Mutating a minibinder against an Aeromicrobium UspA domain-containing protein

The target is a UspA domain-containing protein from Aeromicrobium.

Target sequence: MTIAVAYRPDEFGRAALEWAAEHATTVDESIIVINISRGEPRLDAGFARGRDIQDMTEGLQSKGVSIEVRQTVGDNVSEAVLFEAEQAGATMIVVGIRRRSPVGKMLMGSVAQSILLDASVPVVAVKP

Starting binder sequence: MYIFFPKELDDVLVAITIKPDGRIEVEIYDRDLNPLDPSDFDIDIDDEAGTATVDGVVFDLSSL

This is the structural model for those sequences.
């Protein structure tokens, strides 16, 4: 079975990937890391540099984690993440979240919220 | 961490938390991610089976 990670090169994306890697090791499952840019990858801080994401995945592969990376461009990031997760046959999507407000509202980026609301599989939300 | 299950109950999101001791807690949110009062729902938690039932809908964590 495949775990999809909605990845950004920030603390939230890293937290999601770290959780997925630990969970995948425990249950012997595969990971697909999905990283989407809206249009100009060189100018998009949310788009990981290829060397950095390759180094990260090689590190996990050396520990026995089956992991694949999908970096692509999409006008609607959350829709692209959901599409790529479905194409990979993912049974779970992992996202990073920020915190809760004083009244208990879940706080997360608009992309993560859209993924959560529109996913057809369980979404695991983790804090850094 | 939180596990959000898709669909199932109209206009609400069911989120399940697993505590360090393995116990399950259920939280319910509206679509804007505001928390709802759990006393408005019929909730039954079976920590040993790894399931939660909310208004007759079963959420099974063992299937994840």
């Amino acid at each position: 079975m495949t775990i999809a990670v909605a990845y950004r090169p920030d603390e939230f994306g890293r937290a999601a990937l770290e959780w997925a890697a630990e969970h995948a090791t425990t249950v012997d499952e595969s990971i697909i890391v999905i990283n989407i840019s809206r249009g100009e990858p060189r100018l998009d801080a949310g788009f990981a540099r290829g060397r950095d994401i390759q180094d990260m995945t090689e590190g996990l592969q050396s520990k026995g984690v089956s992991i694949e990376v999908r970096q692509t461009v999409g006008d609607n990031v959350s829709e692209a993440v959901l599409f790529e997760a479905e194409q990979a046959g993912a049974t779970m999507i992992v996202v990073g979240i920020r915190r809760r407000s004083p009244v208990g509202k879940m706080l997360m980026g608009s992309v993560a919220q859209s993924i959560l609301l529109d996913a057809s599989v369980p979404v695991v939300a983790v804090k850094p | 961490m939180y596990i959000f299950f898709p669909k199932e109950l109209d206009d609400v999101l069911v989120a399940i938390t697993i505590k360090p001791d393995g116990r399950i807690e259920v939280e319910i949110y509206d679509r804007d991610l505001n928390p709802l009062d759990p006393s408005d729902f019929d909730i039954d938690i079976d920590d040993e089976a790894g399931t939660a039932t909310v208004d007759g809908v079963v959420f099974d964590l063992s299937s994840l």

All structures and binding outcomes here are computed predictions, and none has been measured experimentally.

1. What happens when the starting binder takes Pro6→Thr in a loop, with Leu13→Met and Tyr29→Ser in its strands? Predicted affinity decreases sharply, so the starting design remains the incumbent, the best so far and the base for the next variant. Thr6 reaches target Ala119 but gives up Val121 and Pro122, Met13 loses target Leu116, and Ser29 lets go of target Arg100 and Met106. Binder Leu33 also loses its hold on Met106. Less nonpolar surface is probably buried, though no single mutation can be blamed.

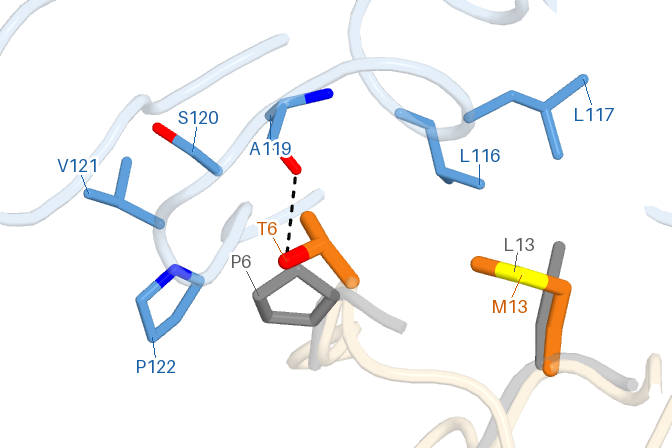
Pro6→Thr and Leu13→Met, with old side chains gray, new ones orange, and target residues including Leu116, Leu117 and Pro122 blue. Each close-up shows one of several predicted models, with close polar atoms joined by dashes; the description keeps to bonds found in a majority of the models.

2. How does Leu33→Trp, in a binder loop, fare? The variant is predicted to bind much more weakly. Leucine lies against target Met106, Met108 and Gln113 and shares a backbone hydrogen bond with Met106. Tryptophan also reaches target Lys105, Leu116 and Leu117, but loses that bond. Its bulk may push the backbones out of alignment despite the wider contact.

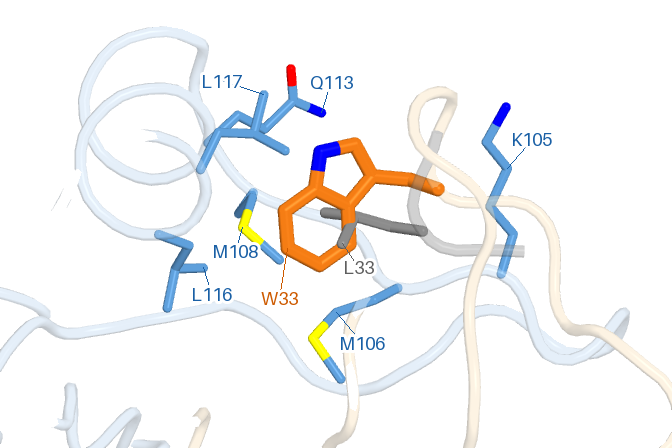
Leu33→Trp beside target Met106, Met108 and Gln113.

3. What does Pro6→Trp do? Predicted affinity decreases. The compact proline rests on target Ser120, Val121 and Pro122, whereas tryptophan trades Pro122 for Ala119. At the binder's ends, Met1 loses target Val124 and Leu64 loses target Pro122. Proline restricts its own backbone, and that shape may suit this target loop better than a large, rotatable ring.

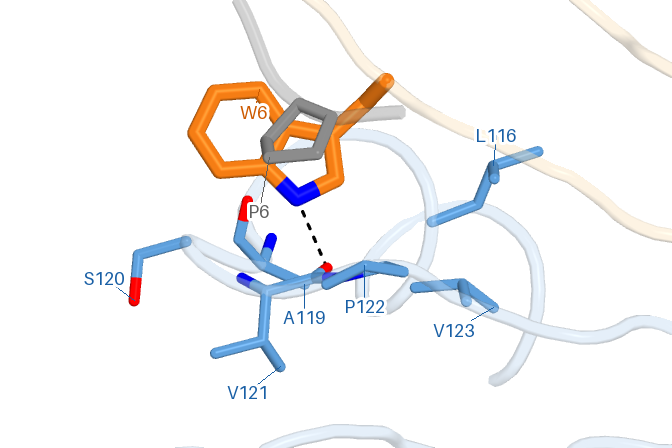
Pro6→Trp beside target Ala119, Ser120, Val121 and Pro122.

4. Does Met1→Val, at the binder's amino terminus, matter? Predicted affinity is about the same, and the incumbent stays. Valine keeps methionine's contacts with target Val124 and Val126 and adds Trp19, while the backbone of binder Arg31 gains a hydrogen bond to target Gln113. Either hydrophobic side chain seems adequate for this nonpolar patch.

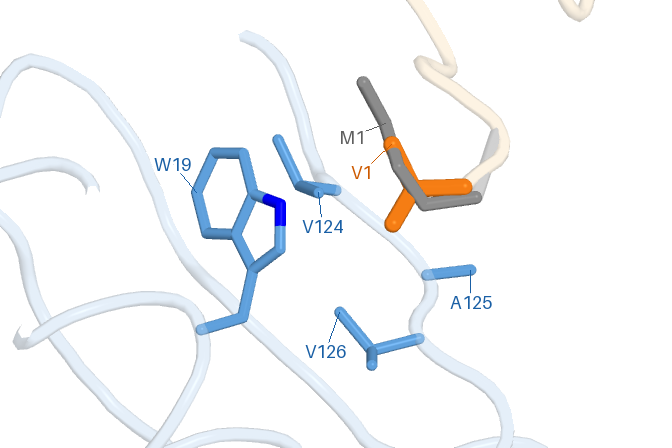
Met1→Val beside target Trp19, Val124 and Val126.

5. What follows from Asn34→Glu in a binder loop? Predicted binding hardly changes, so the mutation is not kept. Asparagine only grazes target Lys105, while glutamate leans against it and forms a salt bridge. The attraction may do little more than repay the cost of stripping water from the charges.

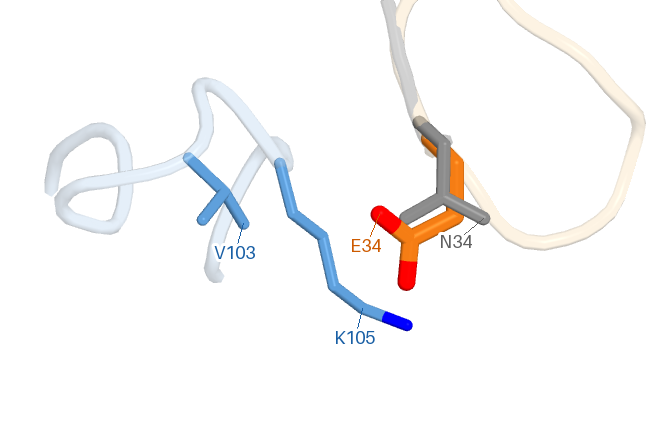
Asn34→Glu beside target Val103 and Lys105.

6. How do Phe5→Tyr, Pro6→Ile and Tyr29→His act together? This variant is predicted to bind more weakly. In the binder's loop, Tyr5 preserves the contact with target Pro122, but Ile6 leaves target Ser120, Val121 and Pro122 for Leu116. His29 still touches target Met106 but lacks the hydrogen bond to Arg100, and binder Tyr2 loses Met106. Removing the proline is again a plausible cost, though it is not isolated here.

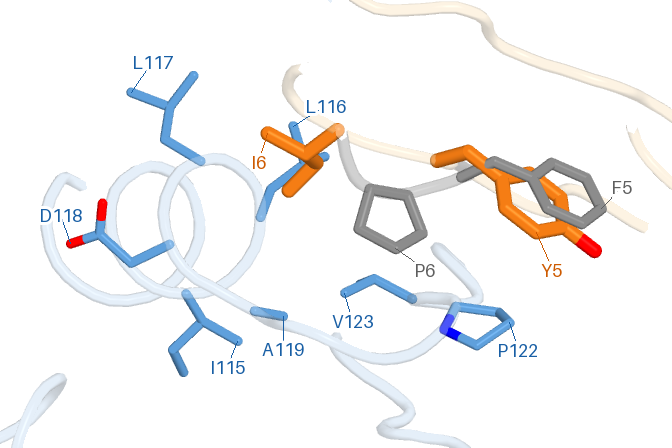
Pro6→Ile and Phe5→Tyr near target Leu116 and Pro122.

7. What comes of combining Leu13→Gly, Glu27→Lys and Leu33→Glu? There is a large decrease in predicted affinity. The binder cannot be placed reliably, so only the old contacts offer clues. Its Leu13 covers target Leu116 and Leu117, its strand residue Glu27 pairs with target Arg100, and its Leu33 meets target Met106 and Met108. The mutations remove a hydrophobic side chain, reverse a complementary charge and put a carboxylate by the methionines, any of which could hurt.

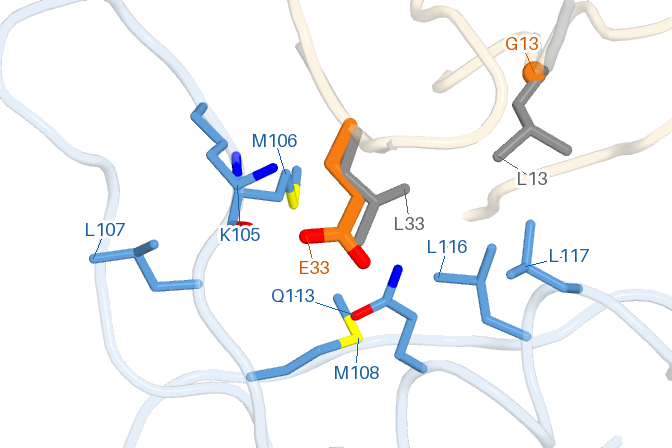
Leu33→Glu and Leu13→Gly, laid onto the earlier design's pose, near target Met106, Met108, Leu116 and Leu117.

8. What is the effect of Asp32→Glu in a binder loop? Predicted affinity holds roughly steady, and the incumbent stands. Both residues hydrogen-bond to target Lys105 through their own backbone, which probably explains why a longer side chain matters little.

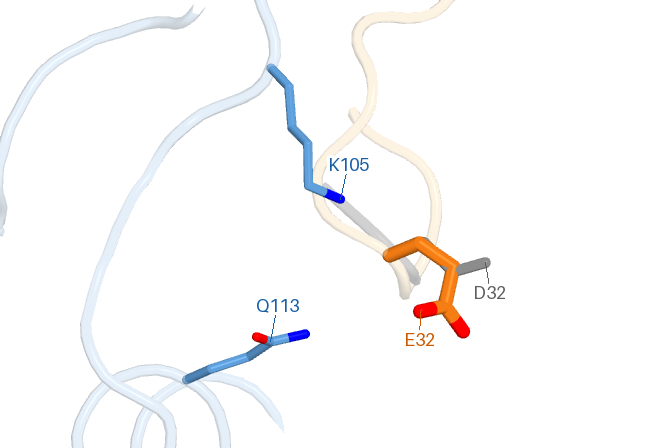
Asp32→Glu beside target Lys105 and Gln113.

9. How does the binder respond to Tyr29→Phe, Pro35→Leu and Ala52→Val? Predicted affinity increases, and all three mutations pass into a new incumbent. Phe29 lacks tyrosine's hydrogen bond to target Arg100 but lays its ring against Arg100 and Met106, so the hydroxyl appears dispensable. Loop residue Leu35 touches target Gly104 as proline does, and strand residue Val52, like alanine, makes no lasting target contact. New hydrogen bonds join binder Asn34 to target Lys105 and the backbone of binder Arg31 to target Gln113. The loop may settle more favorably, but the credit cannot be divided among the mutations.

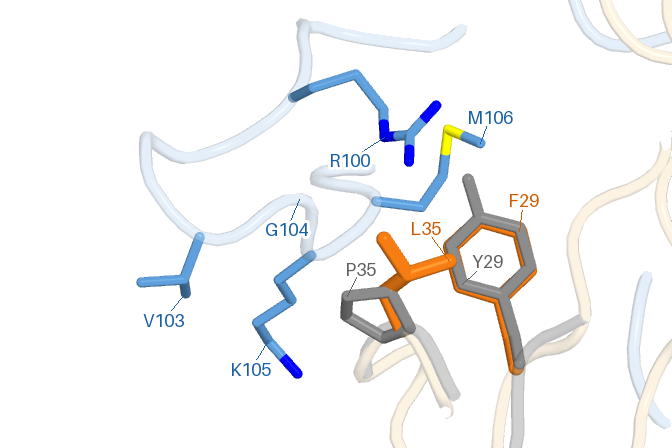
Tyr29→Phe and Pro35→Leu beside target Arg100, Gly104 and Met106.

10. What does Phe5→Asn do to this incumbent? The variant is predicted to bind about as tightly and is set aside. Asparagine exchanges the ring's contact with target Pro122 for a hydrogen bond to the backbone of target Leu117. The binder's amino terminus also shifts: Met1 leaves target Val124 and Val126 for Met106 and a backbone bond with Ala125, and Tyr2 moves from target Ile97 to Val124. Gains and losses may cancel.

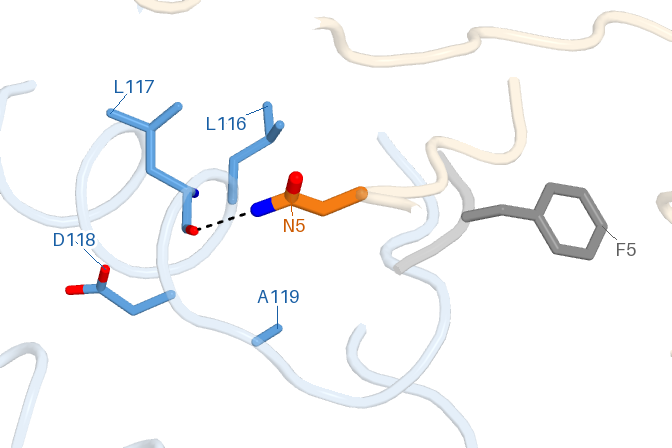
Phe5→Asn near target Leu117 and Asp118, with the old binder laid onto the new pose.

11. What about Leu33→Lys alone? Predicted affinity decreases steeply. No dependable bound arrangement emerges, so the lysine's contacts are unknown, but it puts a charge where leucine nestles against target Met106 and Met108. Taken with the tryptophan result, this suggests that the site needs both nonpolar character and moderate size.

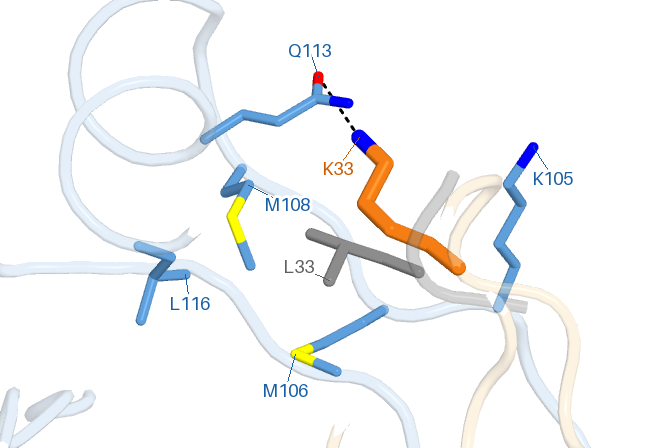
Leu33→Lys with target Met106, Met108 and Gln113.

12. Does combining Phe5→Asn with Ala15→Gly in a strand and Glu48→Arg in a loop make a difference? Predicted affinity is essentially unchanged, and none of them is retained. Asn5 again bonds to the backbone of target Leu117, with a similar shift of the binder's amino terminus. Binder positions 15 and 48 have no persistent target contact before or after, consistent with their adding little.

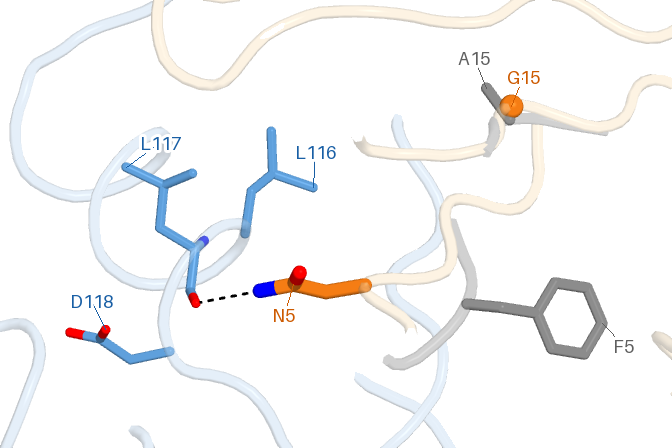
Phe5→Asn and Ala15→Gly with target Leu116, Leu117 and Asp118, the old binder laid onto the new pose.

13. What results from Phe29→Ser, Arg31→Lys and Leu33→Asp? The variant is predicted to bind far more weakly. Its position on the target is too uncertain to read. In the incumbent, Phe29 and Leu33 both cover target Met106, and loop residue Arg31 lies along target Leu117. Exchanging that nonpolar cover for small polar groups is a likely cause, while the effect of Lys31 cannot be separated out.

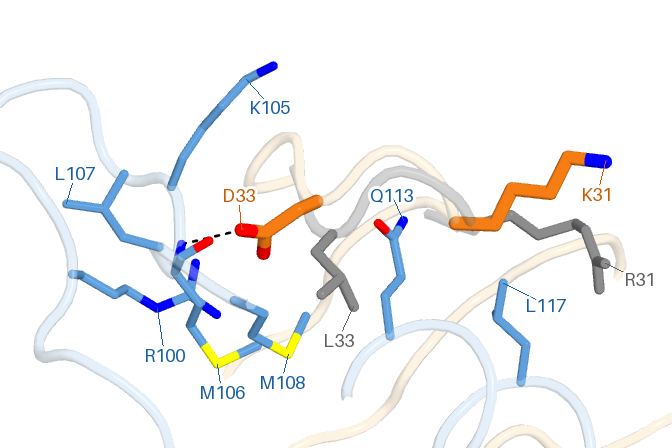
Leu33→Asp and Arg31→Lys with target Met106, Met108, Gln113 and Leu117.

14. How does Ile3→Met, in the binder's first strand, turn out? Predicted affinity decreases. Isoleucine only skims target Pro122, Val123 and Val124. Methionine contacts target Met106 and Leu116 and pairs its backbone with Val123, a role that binder Phe4 plays in the starting design, suggesting that the strand slips. Binder Met1 and Tyr2 shift too, but they do so without penalty in variant 10, so the contacts do not fully explain the loss.

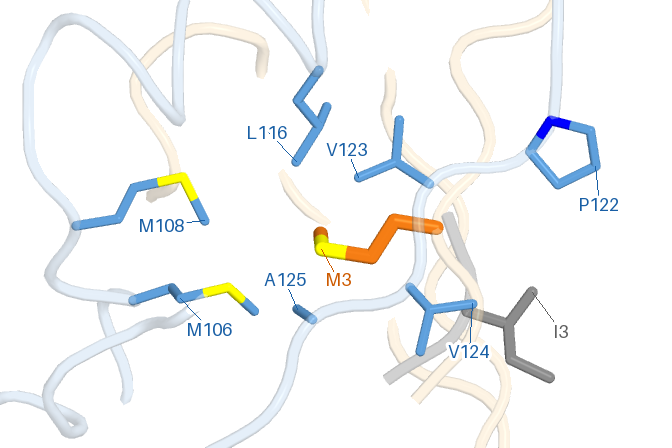
Ile3→Met beside target Met106, Leu116 and Val123.

15. Does Leu9→Ile, in a binder loop, alter anything? The predicted affinity barely moves, and Leu9 stays. Neither residue engages the target steadily, so swapping these similar side chains probably leaves the interface undisturbed.

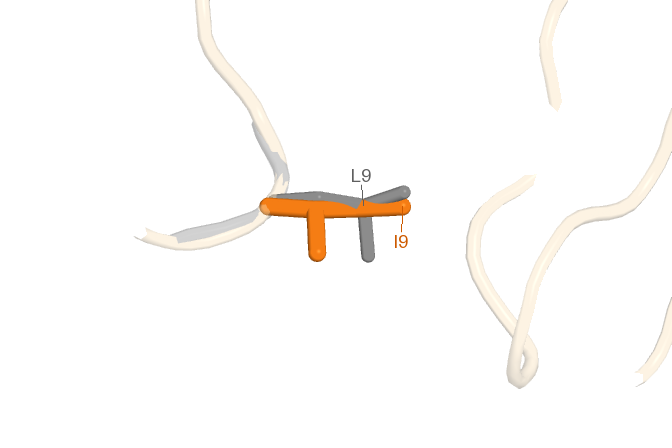
Leu9→Ile, with no target residue near enough to be drawn.

16. What happens with Asp32→Asn? Binding is predicted to be about as strong, and the incumbent is unchanged. The backbone hydrogen bond to target Lys105 survives. Along with variant 8, this suggests that neither negative charge nor exact length is essential here.

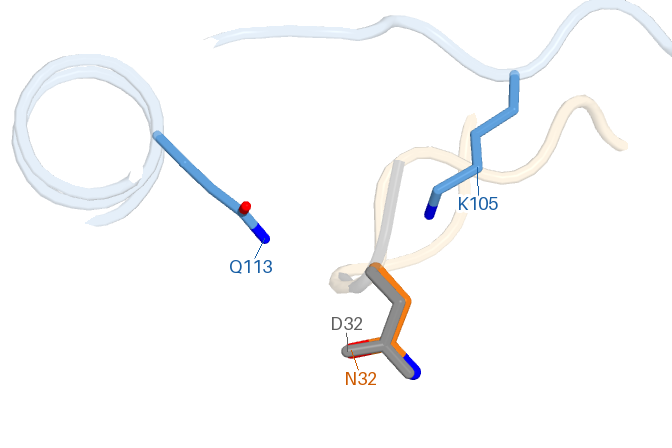
Asp32→Asn beside target Lys105 and Gln113.

17. How does Lys7→Arg, in a binder loop, fare? The variant is predicted to bind more tightly and becomes the incumbent. Lysine merely brushes target Leu117, whereas arginine rests against it, hydrogen-bonds to its backbone and forms a salt bridge with target Asp118. The charge is the same, so the gain probably comes from arginine's reach and its broad guanidinium group, which can serve several acceptors at once. This apparently outweighs binder Phe5 losing contact with target Pro122.

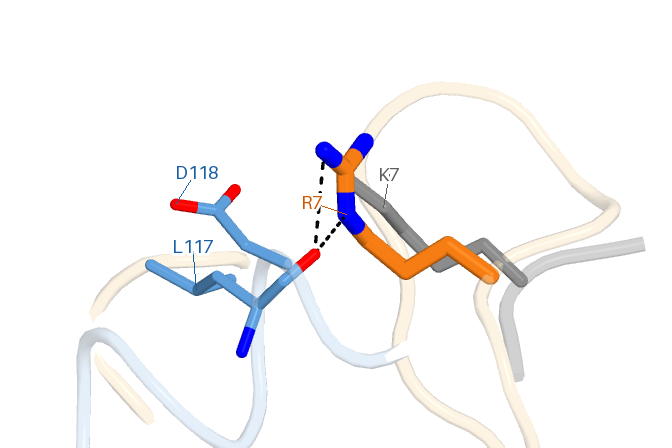
Lys7→Arg beside target Leu117 and Asp118.

The best design overall is variant 17, carrying Lys7→Arg, Tyr29→Phe, Pro35→Leu and Ala52→Val. It is predicted to bind far more tightly than the starting design, and its interface is modelled with confidence.

Final binder sequence: MYIFFPRELDDVLVAITIKPDGRIEVEIFDRDLNLLDPSDFDIDIDDEAGTVTVDGVVFDLSSL

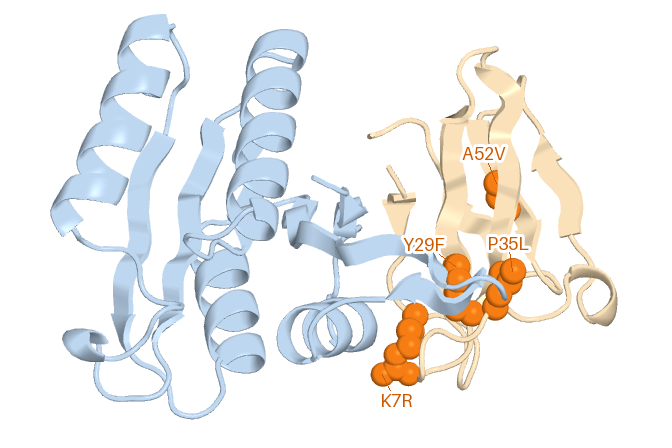
The whole final complex, with the target pale blue, the binder pale orange and the side chains that differ from the start as orange spheres.

The predictions favor a binder that pairs a strand with the target's and covers the nonpolar surface beside it. Binder Tyr2 and Phe4 make backbone hydrogen bonds to target Ala125 and Val123, and their rings join binder Phe29 and Leu33 around target Met106. The clearest preferences in the binder are leucine at 33, proline at 6 against target Ser120 to Pro122, isoleucine over methionine at 3, and arginine at 7 facing target Leu117 and Asp118. An aromatic ring at 29, leucine at 13 against target Leu116 and Leu117, and glutamate at 27 opposite target Arg100 also appear suitable, though these positions change only in combinations.

Binder positions 1, 5, 9, 32 and 34 tolerate the substitutions tried. The predictions disfavor charge or great bulk at 33, replacing Pro6, and combinations that strip away hydrophobic cover. Extra contacts alone do not ensure higher predicted affinity, particularly when they disturb the pairing of the backbones.